Our target is the core-binding (CB) domain-containing protein from Acetobacter, possibly just one domain of it: MAKAVWKKVVPGIYLRGEMQYQVKIARKGRTVVETFDSLAEAQRFRLKTITEIDGGVYVDPFREKETTLLDLLLRYEEEVTPTKKGARQETSVLRMWREQEWSSLPIASISPSHVIEWRNEKVKAGKAPTTVSNAMNTLSAVFS

Our starting design is a 64-residue minibinder: MTKEEKKQEILFILQVIKIWRNFVKYAVKNRDKLNFSDEEVKELKKSYKKFVKEQYKEIKKLLQ

Folding the sequences together gives this model.
């Protein structure tokens, strides 16, 4: 006669009770624990979450309304840019920043490397130092 | 590196420091809206200080 036993079902997924599938992920300094009603949901979540962590785009569900750089850029364009001399030039620079792939990351995920890599790309593409410098000054102002 | 290229690199380093100083000030001021814990704020400040130290060492090398 076999008794019901709590146990690991597949790597990283544990059955608890009759219908509680717990996903546990420890990866790149993050620990993620979530519970699902089905194994299929648990496996889908685990794969998606691992991919997001490895790609540097994972957003903790408890931070549902996390502010992104894009949010800050749009707010700055709405509230500050119209009041300044040279608003058209500044709008063009802000649009360039909004088009960076990393602008949709939460503020907590932004690092100096994003700006440094952007600058290295622009220098390699032959952009004038003053063009690069002006764009960086505008980004600095968005945070002030 | 030419003298002008060194000057441009130093100006670039100073601009990155300024951007990051403003970013850290913004994140600390708005920590509640950004859902930053006390530990995350502490780590952000610590990593900023380390970053600035590393950048000034790089500036010193360029000035030699």
């Amino acid at each position: 006669m076999a008794k019901a036993v709590w146990k690991k079902v597949v790597p990283g997924i544990y059955l608890r009770g009759e219908m509680q599938y717990q996903v546990k992920i420890a990866r790149k300094g993050r620990t993620v624990v979530e519970t699902f009603d089905s194994l299929a949901e648990a496996q889908r979540f685990r794969l998606k979450t691992i991919t997001e962590i490895d790609g540097g785009v994972y957003v903790d569900p408890f931070r549902e309304k996390e502010t992104t750089l894009l949010d800050l850029l749009l707010r700055y364009e709405e509230e500050v840019t119209p009041t300044k001399k040279g608003a058209r030039q500044e709008t063009s620079v802000l649009r360039m920043w909004r088009e960076q792939e990393w602008s949709s990351l939460p503020i907590a995920s932004i690092s100096p490397s994003h700006v440094i890599e952007w600058r290295n790309e622009k220098v390699k593409a032959g952009k004038a130092p003053t063009t690069v410098s002006n764009a960086m000054n505008t980004l600095s102002a968005v945070f002030s | 590196m030419t003298k002008e290229e060194k000057k441009q690199e130093i100006l670039f380093i100073l601009q990155v420091i300024k951007i990051w100083r403003n970013f850290v000030k913004y994140a600390v001021k708005n920590r509640d809206k950004l859902n930053f814990s006390d530990e995350e704020v502490k780590e952000l400040k610590k990593s900023y200080k380390k970053f600035v130290k590393e950048q000034y060492k790089e500036i010193k090398k360029l000035l030699q």

The site is mostly helical. The target offers a nonpolar stretch that includes Ile107, Ile110, Pro112, Ile116, Met136 and Phe143, along with the polar Ser133, Asn137 and Ser140 and the positively charged Arg119. The binder lays its first helix across this surface, with some help from a loop and a second helix. Every structure and every verdict on binding here comes from computation, not experiment. Each candidate is built on, and compared with, the best design so far, which we call the incumbent.

We begin with Trp20 to Tyr, Phe23 to Val and Phe51 to Val, a variant predicted to lose a great deal of affinity. Position 20 gives up the target's Ile110, position 23 gives up Ile107, and the binder's Ile19 and Asn22 come away from the target's Phe143. Val51 still reaches Pro112. All three side chains shrink, which probably leaves the nonpolar surface poorly covered, though we cannot apportion the blame.

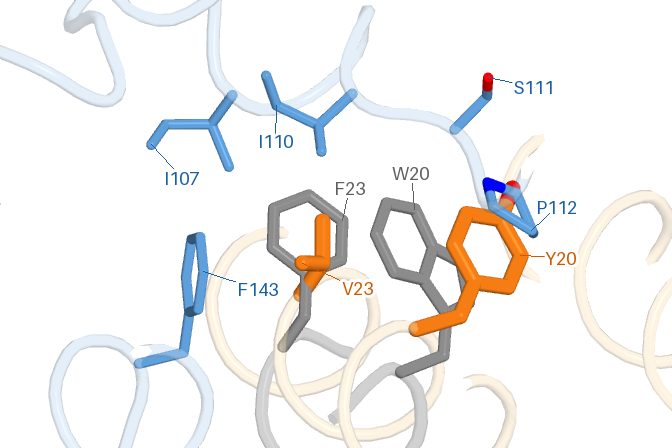
Trp20 to Tyr and Phe23 to Val near Ile107, Ile110, Pro112 and Phe143, with old side chains in gray, new ones in orange and target residues in blue. In every panel, a dashed line is a polar contact in that particular model; the discussion ignores those that don't recur across predictions.

Consider Glu9 to Gln. Relative to the incumbent, predicted affinity is lowered. The glutamate forms a salt bridge with the target's Arg119, whereas glutamine, similar in size but neutral, only grazes it. That suggests a negative charge near this arginine is worth having.

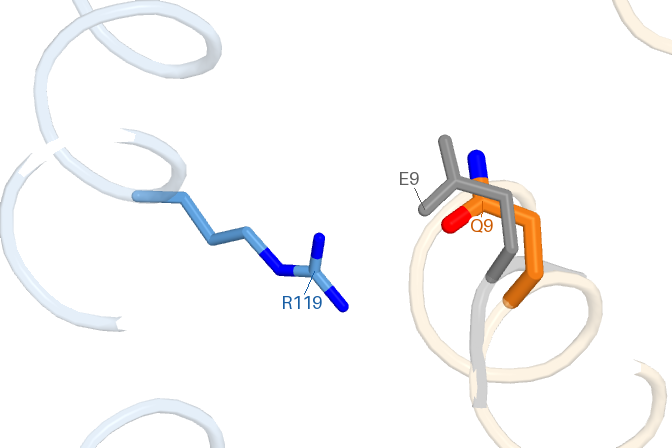
Glu9 to Gln beside the target's Arg119.

Now the binder is changed by Phe12 to Leu, Phe23 to Gln and Phe51 to Met. What follows is a severe predicted impairment. In the incumbent, Phe12 lies against the target's Ile116, Arg119 and Met136, Phe23 against Ile107, Ile110 and Phe143, and Phe51 against Pro112. The candidate cannot be placed reliably, so we have no new contacts to read. A polar glutamine in such oily surroundings is one plausible cause.

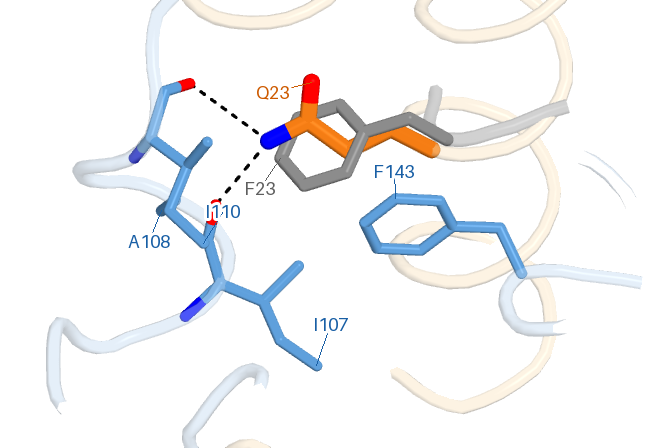
Phe23 to Gln with the target's Ile107, Ile110 and Phe143.

It would seem that Phe12 to Asp leaves predicted affinity higher. The aspartate loses the ring's contact with the target's Ile116, but stays against Arg119 and Met136 and adds a salt bridge to Arg119. Meanwhile the binder's Phe51 picks up Ile116, and its Gln8 meets Pro129. Pairing with the arginine appears to be worth more here than aromatic bulk. This candidate becomes the incumbent.

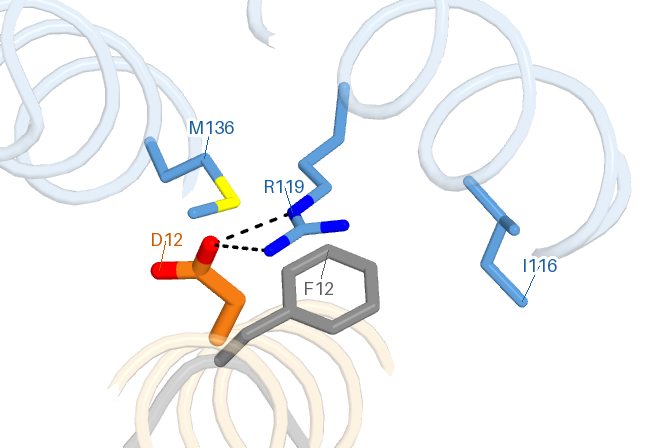
Phe12 to Asp among the target's Ile116, Arg119 and Met136.

The variant carrying Asp12 to Asn, Lys18 to Leu and Ile19 to Lys loses affinity heavily in the prediction. No dependable binding arrangement emerges. Lys18 only brushes the target's Ser140, so the likelier culprits are the other two mutations: one removes the charge facing Arg119, and the other puts a charge where isoleucine nestles among Met136, Leu139, Ser140 and Phe143.

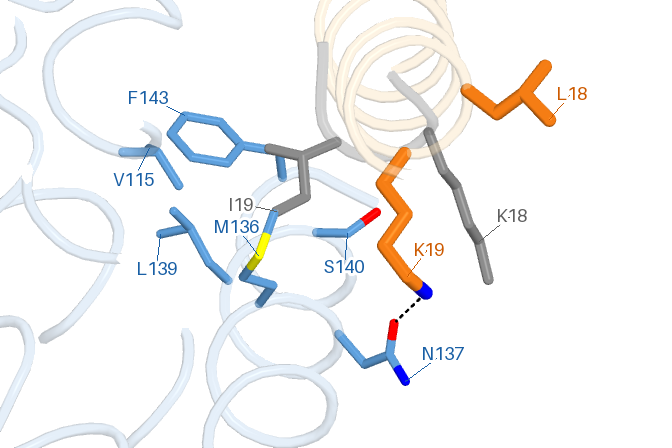
Ile19 to Lys and Lys18 to Leu near the target's Met136, Leu139, Ser140 and Phe143.

Take Val16 to Ile, Ile19 to His and Phe36 to Glu. Here the computed affinity falls. The binder shifts on the target, and Ile16 adds Val115 and Met136 to the valine's contact with Ile116. His19 hydrogen-bonds to Asn137 and Ser140 but abandons Leu139 and Phe143, while the binder's Asn22 loses its bonds to Ser140. Glu36 leaves Ile107 and sits near the target's Glu66, like charge against like. Lost packing and repulsion may together outweigh the new contacts.

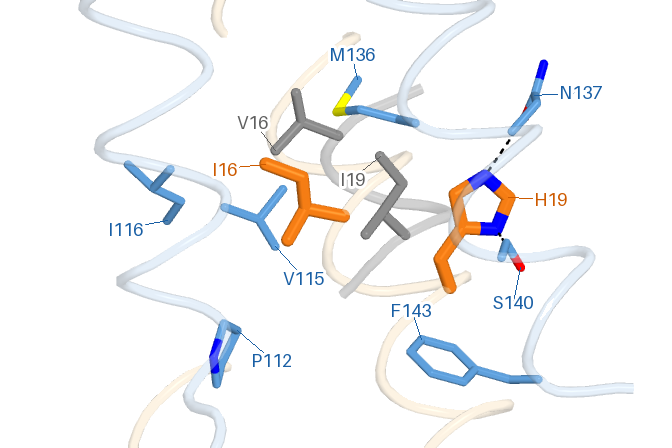
Ile19 to His and Val16 to Ile with the target's Val115, Ile116, Met136, Asn137 and Ser140.

Next come Trp20 to Met, Asn22 to Asp and Lys33 to Phe, with no net effect on predicted binding. Met20 holds the target's Ser111 and Pro112 but not Ile110. Asp22 keeps a hydrogen bond to Ser140, though it loses the one to that residue's backbone and the contact with Phe143. Position 33 has no lasting contact either way. The binder's Lys18 gains a bond to Ser140, which may compensate. The incumbent stays.

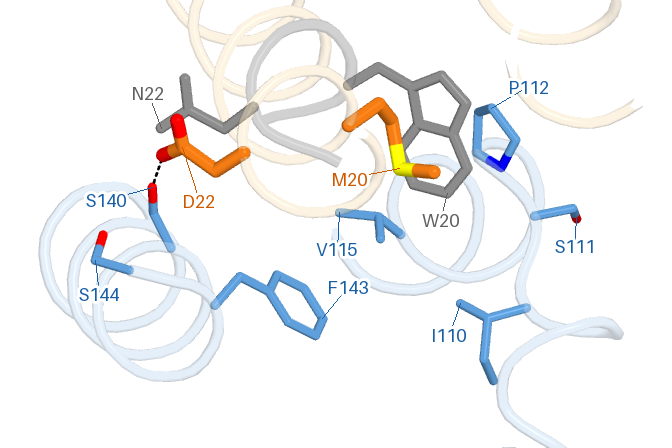
Trp20 to Met and Asn22 to Asp near the target's Ile110, Pro112, Ser140 and Phe143.

Tyr26 to Lys appears to leave the modelled affinity lower. The tyrosine spans the target's Leu72 and Phe143, and lysine keeps only Phe143. A thin, charged chain is presumably a poor substitute for a broad ring between these nonpolar residues. The salt bridge from the binder's Glu9 to Arg119 also lapses.

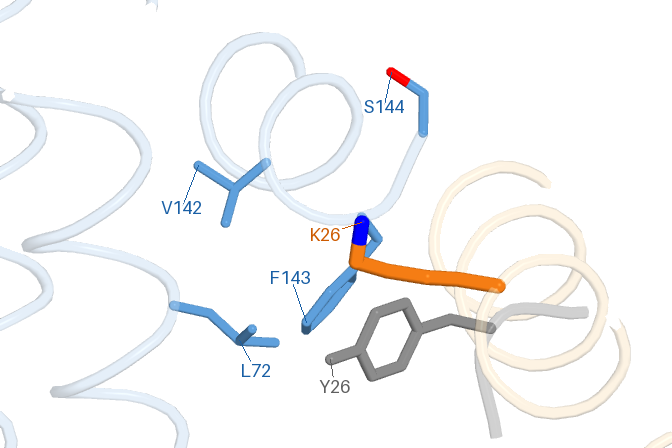
Tyr26 to Lys with the target's Leu72 and Phe143.

The variant with Val16 to Ile, Phe36 to Leu and Ser47 to Gly is predicted to gain affinity. Ile16 again extends from the target's Ile116 to Val115 and Met136. Leu36 keeps Ile107 and releases Ala108, now touched by the binder's Glu40, which also comes close to the like-charged Glu66. Position 47 has no steady contact before or after, and Glu9 rests against Arg119 without its salt bridge. Fuller packing at 16 is an attractive explanation, but that mutation is not isolated. All three carry forward in the new incumbent.

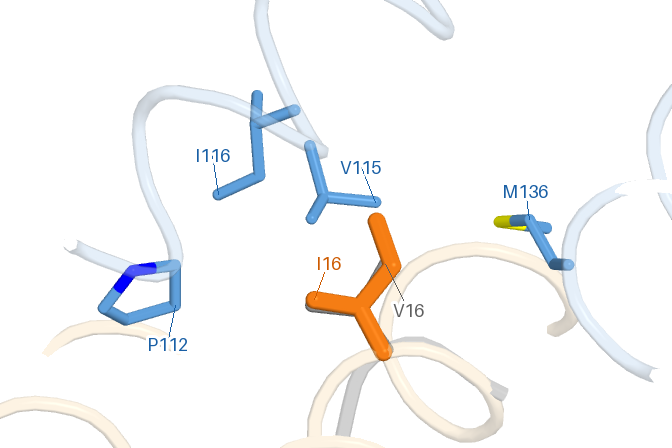
Val16 to Ile against the target's Val115, Ile116 and Met136.

Consider Gln15 to Lys, Trp20 to Leu and Asn22 to Trp. Predicted affinity is sharply lowered, and the model finds no convincing placement. In the incumbent, Gln15 hydrogen-bonds to the target's Ser133 and Asn137, Trp20 covers Ile110, Ser111, Pro112 and Val115, and Asn22 bonds to Ser140. Adding charge and bulk at the polar contacts while trimming the tryptophan may be more than the interface can absorb.

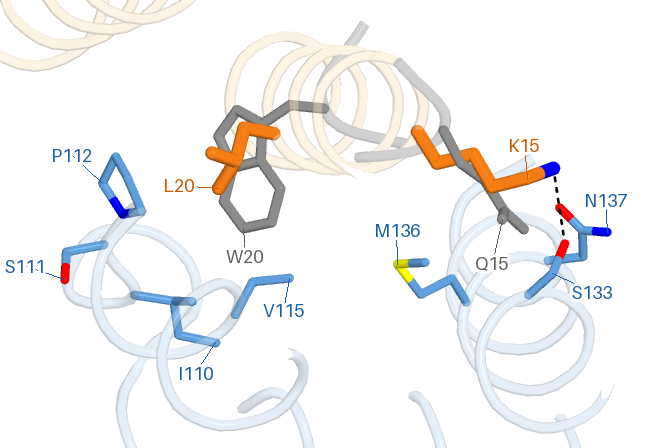
Gln15 to Lys and Trp20 to Leu near the target's Pro112, Val115, Ser133 and Asn137.

We change Leu44 to His, and the prediction is impaired binding. The leucine, on the second helix, hardly reaches the target's Ile107 and Ala108. Histidine presses against Ala108 and hydrogen-bonds to its backbone, but the binder's Phe23 loses Ile110 and its Leu36 loses Ile107. The new bond seems to cost more in neighboring packing than it returns.

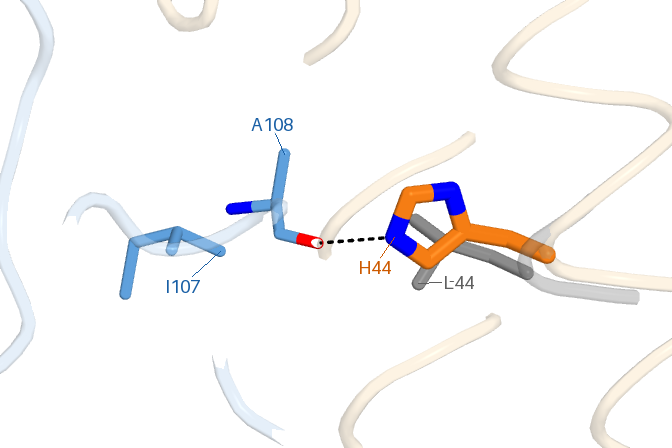
Leu44 to His beside the target's Ile107 and Ala108.

It would seem that Asp32 to Lys leaves predicted affinity about where it was. Neither side chain holds a steady contact with the target, which is probably why even a charge reversal passes unnoticed. We keep the aspartate.

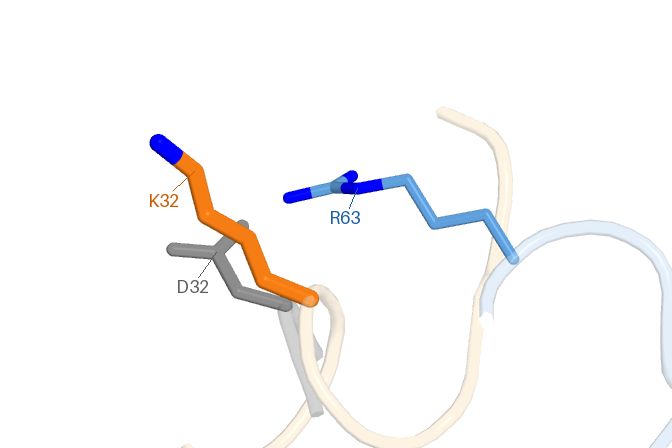
Asp32 to Lys, drawn with the target's Arg63.

The variant with Gln15 to Asp, Ile19 to Lys and Leu34 to Phe suffers a large predicted loss of affinity. Asp15 touches the target's Met136 but drops the hydrogen bonds to Ser133 and Asn137. Lys19 bonds to Asn137 and forfeits Leu139 and Phe143. Phe34 adds Leu72 to its contacts with Thr67 and Ile107, while the binder's Tyr26 loses Leu72. Every candidate with a polar residue at 19 has now fared poorly, though always alongside other mutations.

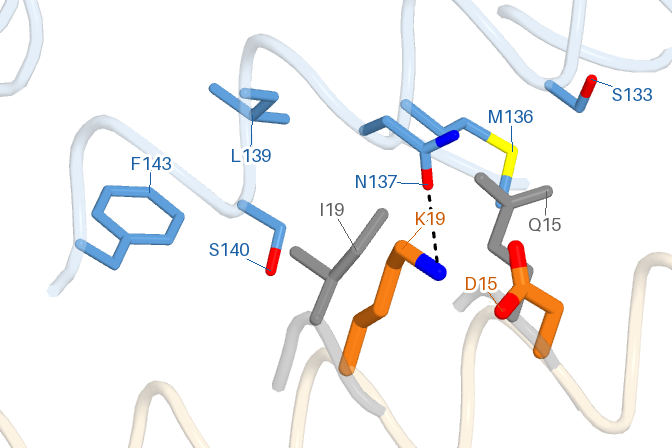
Ile19 to Lys and Gln15 to Asp with the target's Ser133, Asn137, Leu139 and Phe143.

Take Trp20 to Met on its own. Computed affinity is neither appreciably raised nor lowered. Methionine retains the target's Ser111 and Pro112 and lets go of Ile110 and Val115, so the tryptophan's extra reach appears dispensable. The binder's Leu36 also loses Ile107. With nothing gained, Trp20 stays.

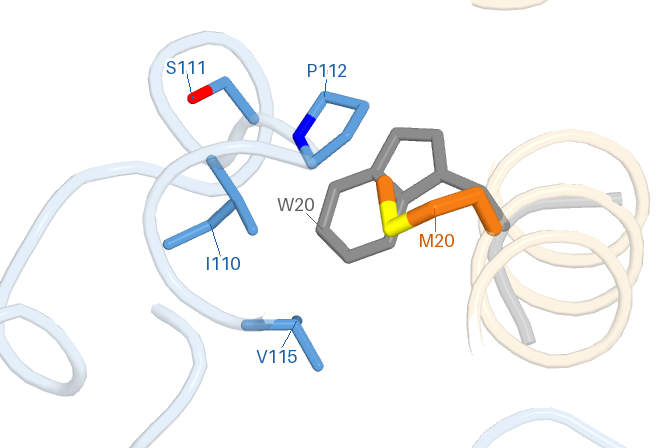
Trp20 to Met near the target's Ile110, Ser111, Pro112 and Val115.

The binder is changed by Ala27 to Leu, and predicted binding weakens. Alanine has no lasting contact, whereas leucine reaches the target's Ile107. But as with His44, the binder's Phe23 loses Ile110 and its Leu36 loses Ile107. This corner may already be full, so that added bulk displaces its neighbors.

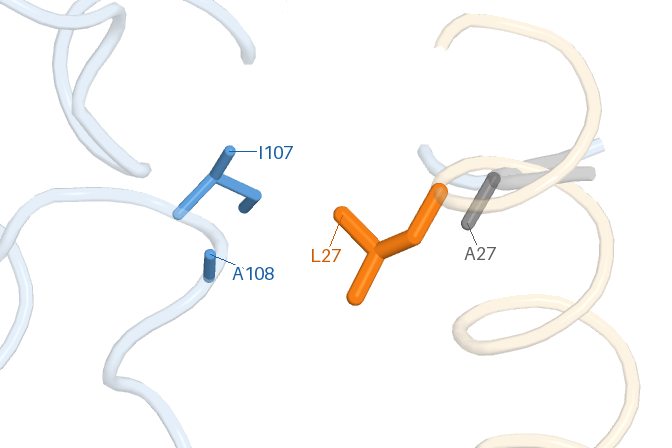
Ala27 to Leu beside the target's Ile107 and Ala108.

Glu9 to Leu seems to leave the modelled affinity essentially unchanged. Both side chains simply lie against the target's Arg119. Why did glutamine hurt earlier? Glu9 then supplied the salt bridge, and now Asp12 does, so the charge at 9 has probably become redundant. The incumbent is kept.

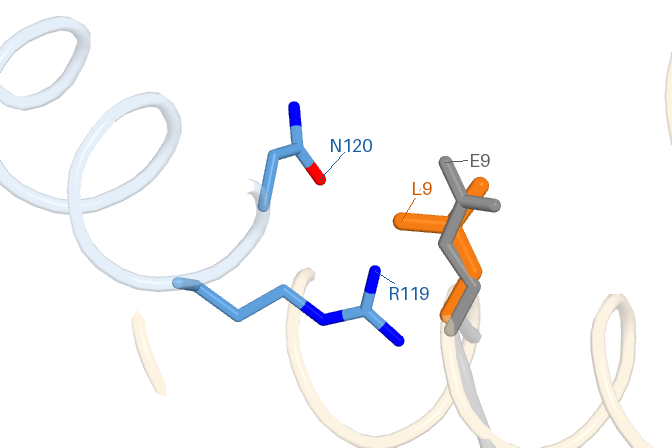
Glu9 to Leu with the target's Arg119 and Asn120.

The Ile16 to Leu variant is predicted to lose affinity. Both isomers touch the target's Val115, Ile116 and Met136, so those contacts do not explain the difference. Elsewhere, the binder's Asp12 loses Met136 and its Leu36 loses Ile107, although Glu9 regains its salt bridge. Isoleucine's branching, close to the backbone, may simply fit better.

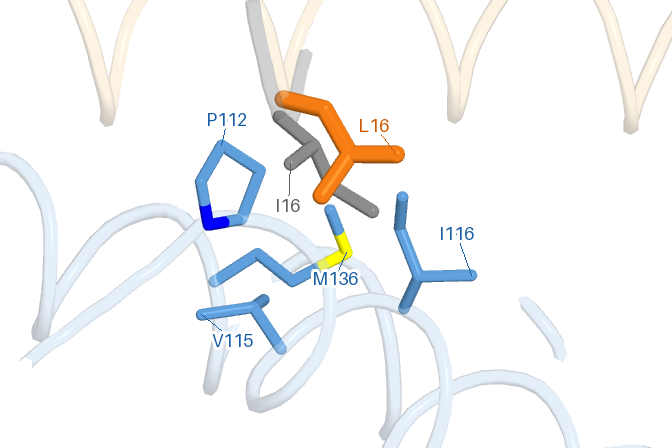
Ile16 to Leu among the target's Val115, Ile116 and Met136.

Consider Gln15 to Ile, Trp20 to Met and Phe23 to Leu. Predicted affinity stays about level with the incumbent's. Ile15 gives up the hydrogen bonds but fits against the target's Ser133, Met136 and Asn137, so packing can apparently stand in for them. Met20 again holds Ser111 and Pro112. Leu23 preserves the phenylalanine's contacts with Ile107, Ile110 and Phe143, which the smaller valine did not manage. These mutations are not carried forward.

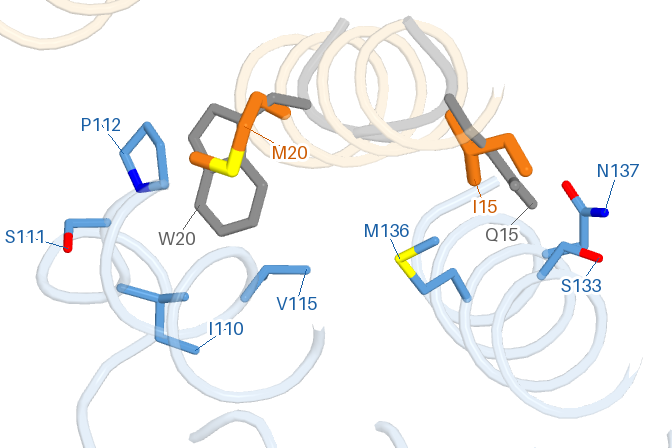
Gln15 to Ile and Trp20 to Met near the target's Ser111, Pro112, Ser133, Met136 and Asn137.

The best design overall therefore carries Phe12 to Asp, Val16 to Ile, Phe36 to Leu and Ser47 to Gly. Its interface is modelled with confidence, and it is predicted to bind far better than the starting design. Here is its sequence: MTKEEKKQEILDILQIIKIWRNFVKYAVKNRDKLNLSDEEVKELKKGYKKFVKEQYKEIKKLLQ

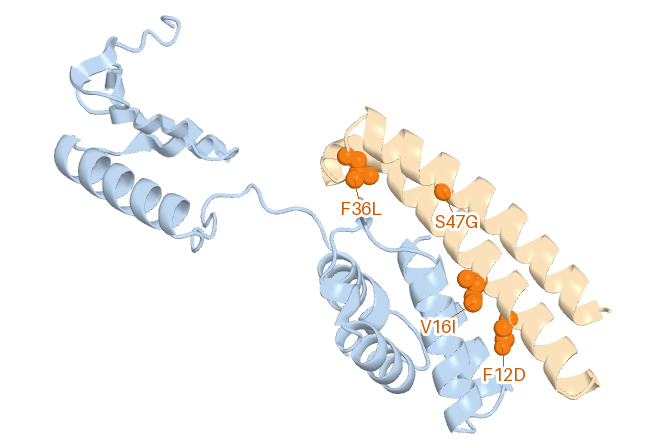
The whole final complex, with the target in pale blue, the binder in pale orange and the side chains that differ from the start as orange spheres.

So what does this target want? The predictions favor a negative charge facing its Arg119, supplied by Asp12, and a nonpolar ridge along the binder's first helix. That means isoleucine rather than leucine at 16 for Val115, Ile116 and Met136, isoleucine at 19 for Leu139 and Phe143, phenylalanine or perhaps leucine at 23 for Ile107 and Ile110, and tyrosine at 26 for Leu72 and Phe143. Position 20 takes tryptophan or methionine against Pro112, position 15 takes glutamine or perhaps isoleucine against Ser133 and Asn137, and a small polar residue at 22 suits Ser140. Position 32 looks forgiving, as does 9 once Asp12 is present.

The predictions disfavor lysine at 26, leucine at 27 and histidine at 44. Less certainly, since these mutations came in groups, they also disfavor charge at 15, polar residues at 19, small or polar ones at 23, and an acid at 36 near the target's Glu66. Above all, they favor keeping the nonpolar packing intact over adding a contact that disturbs it.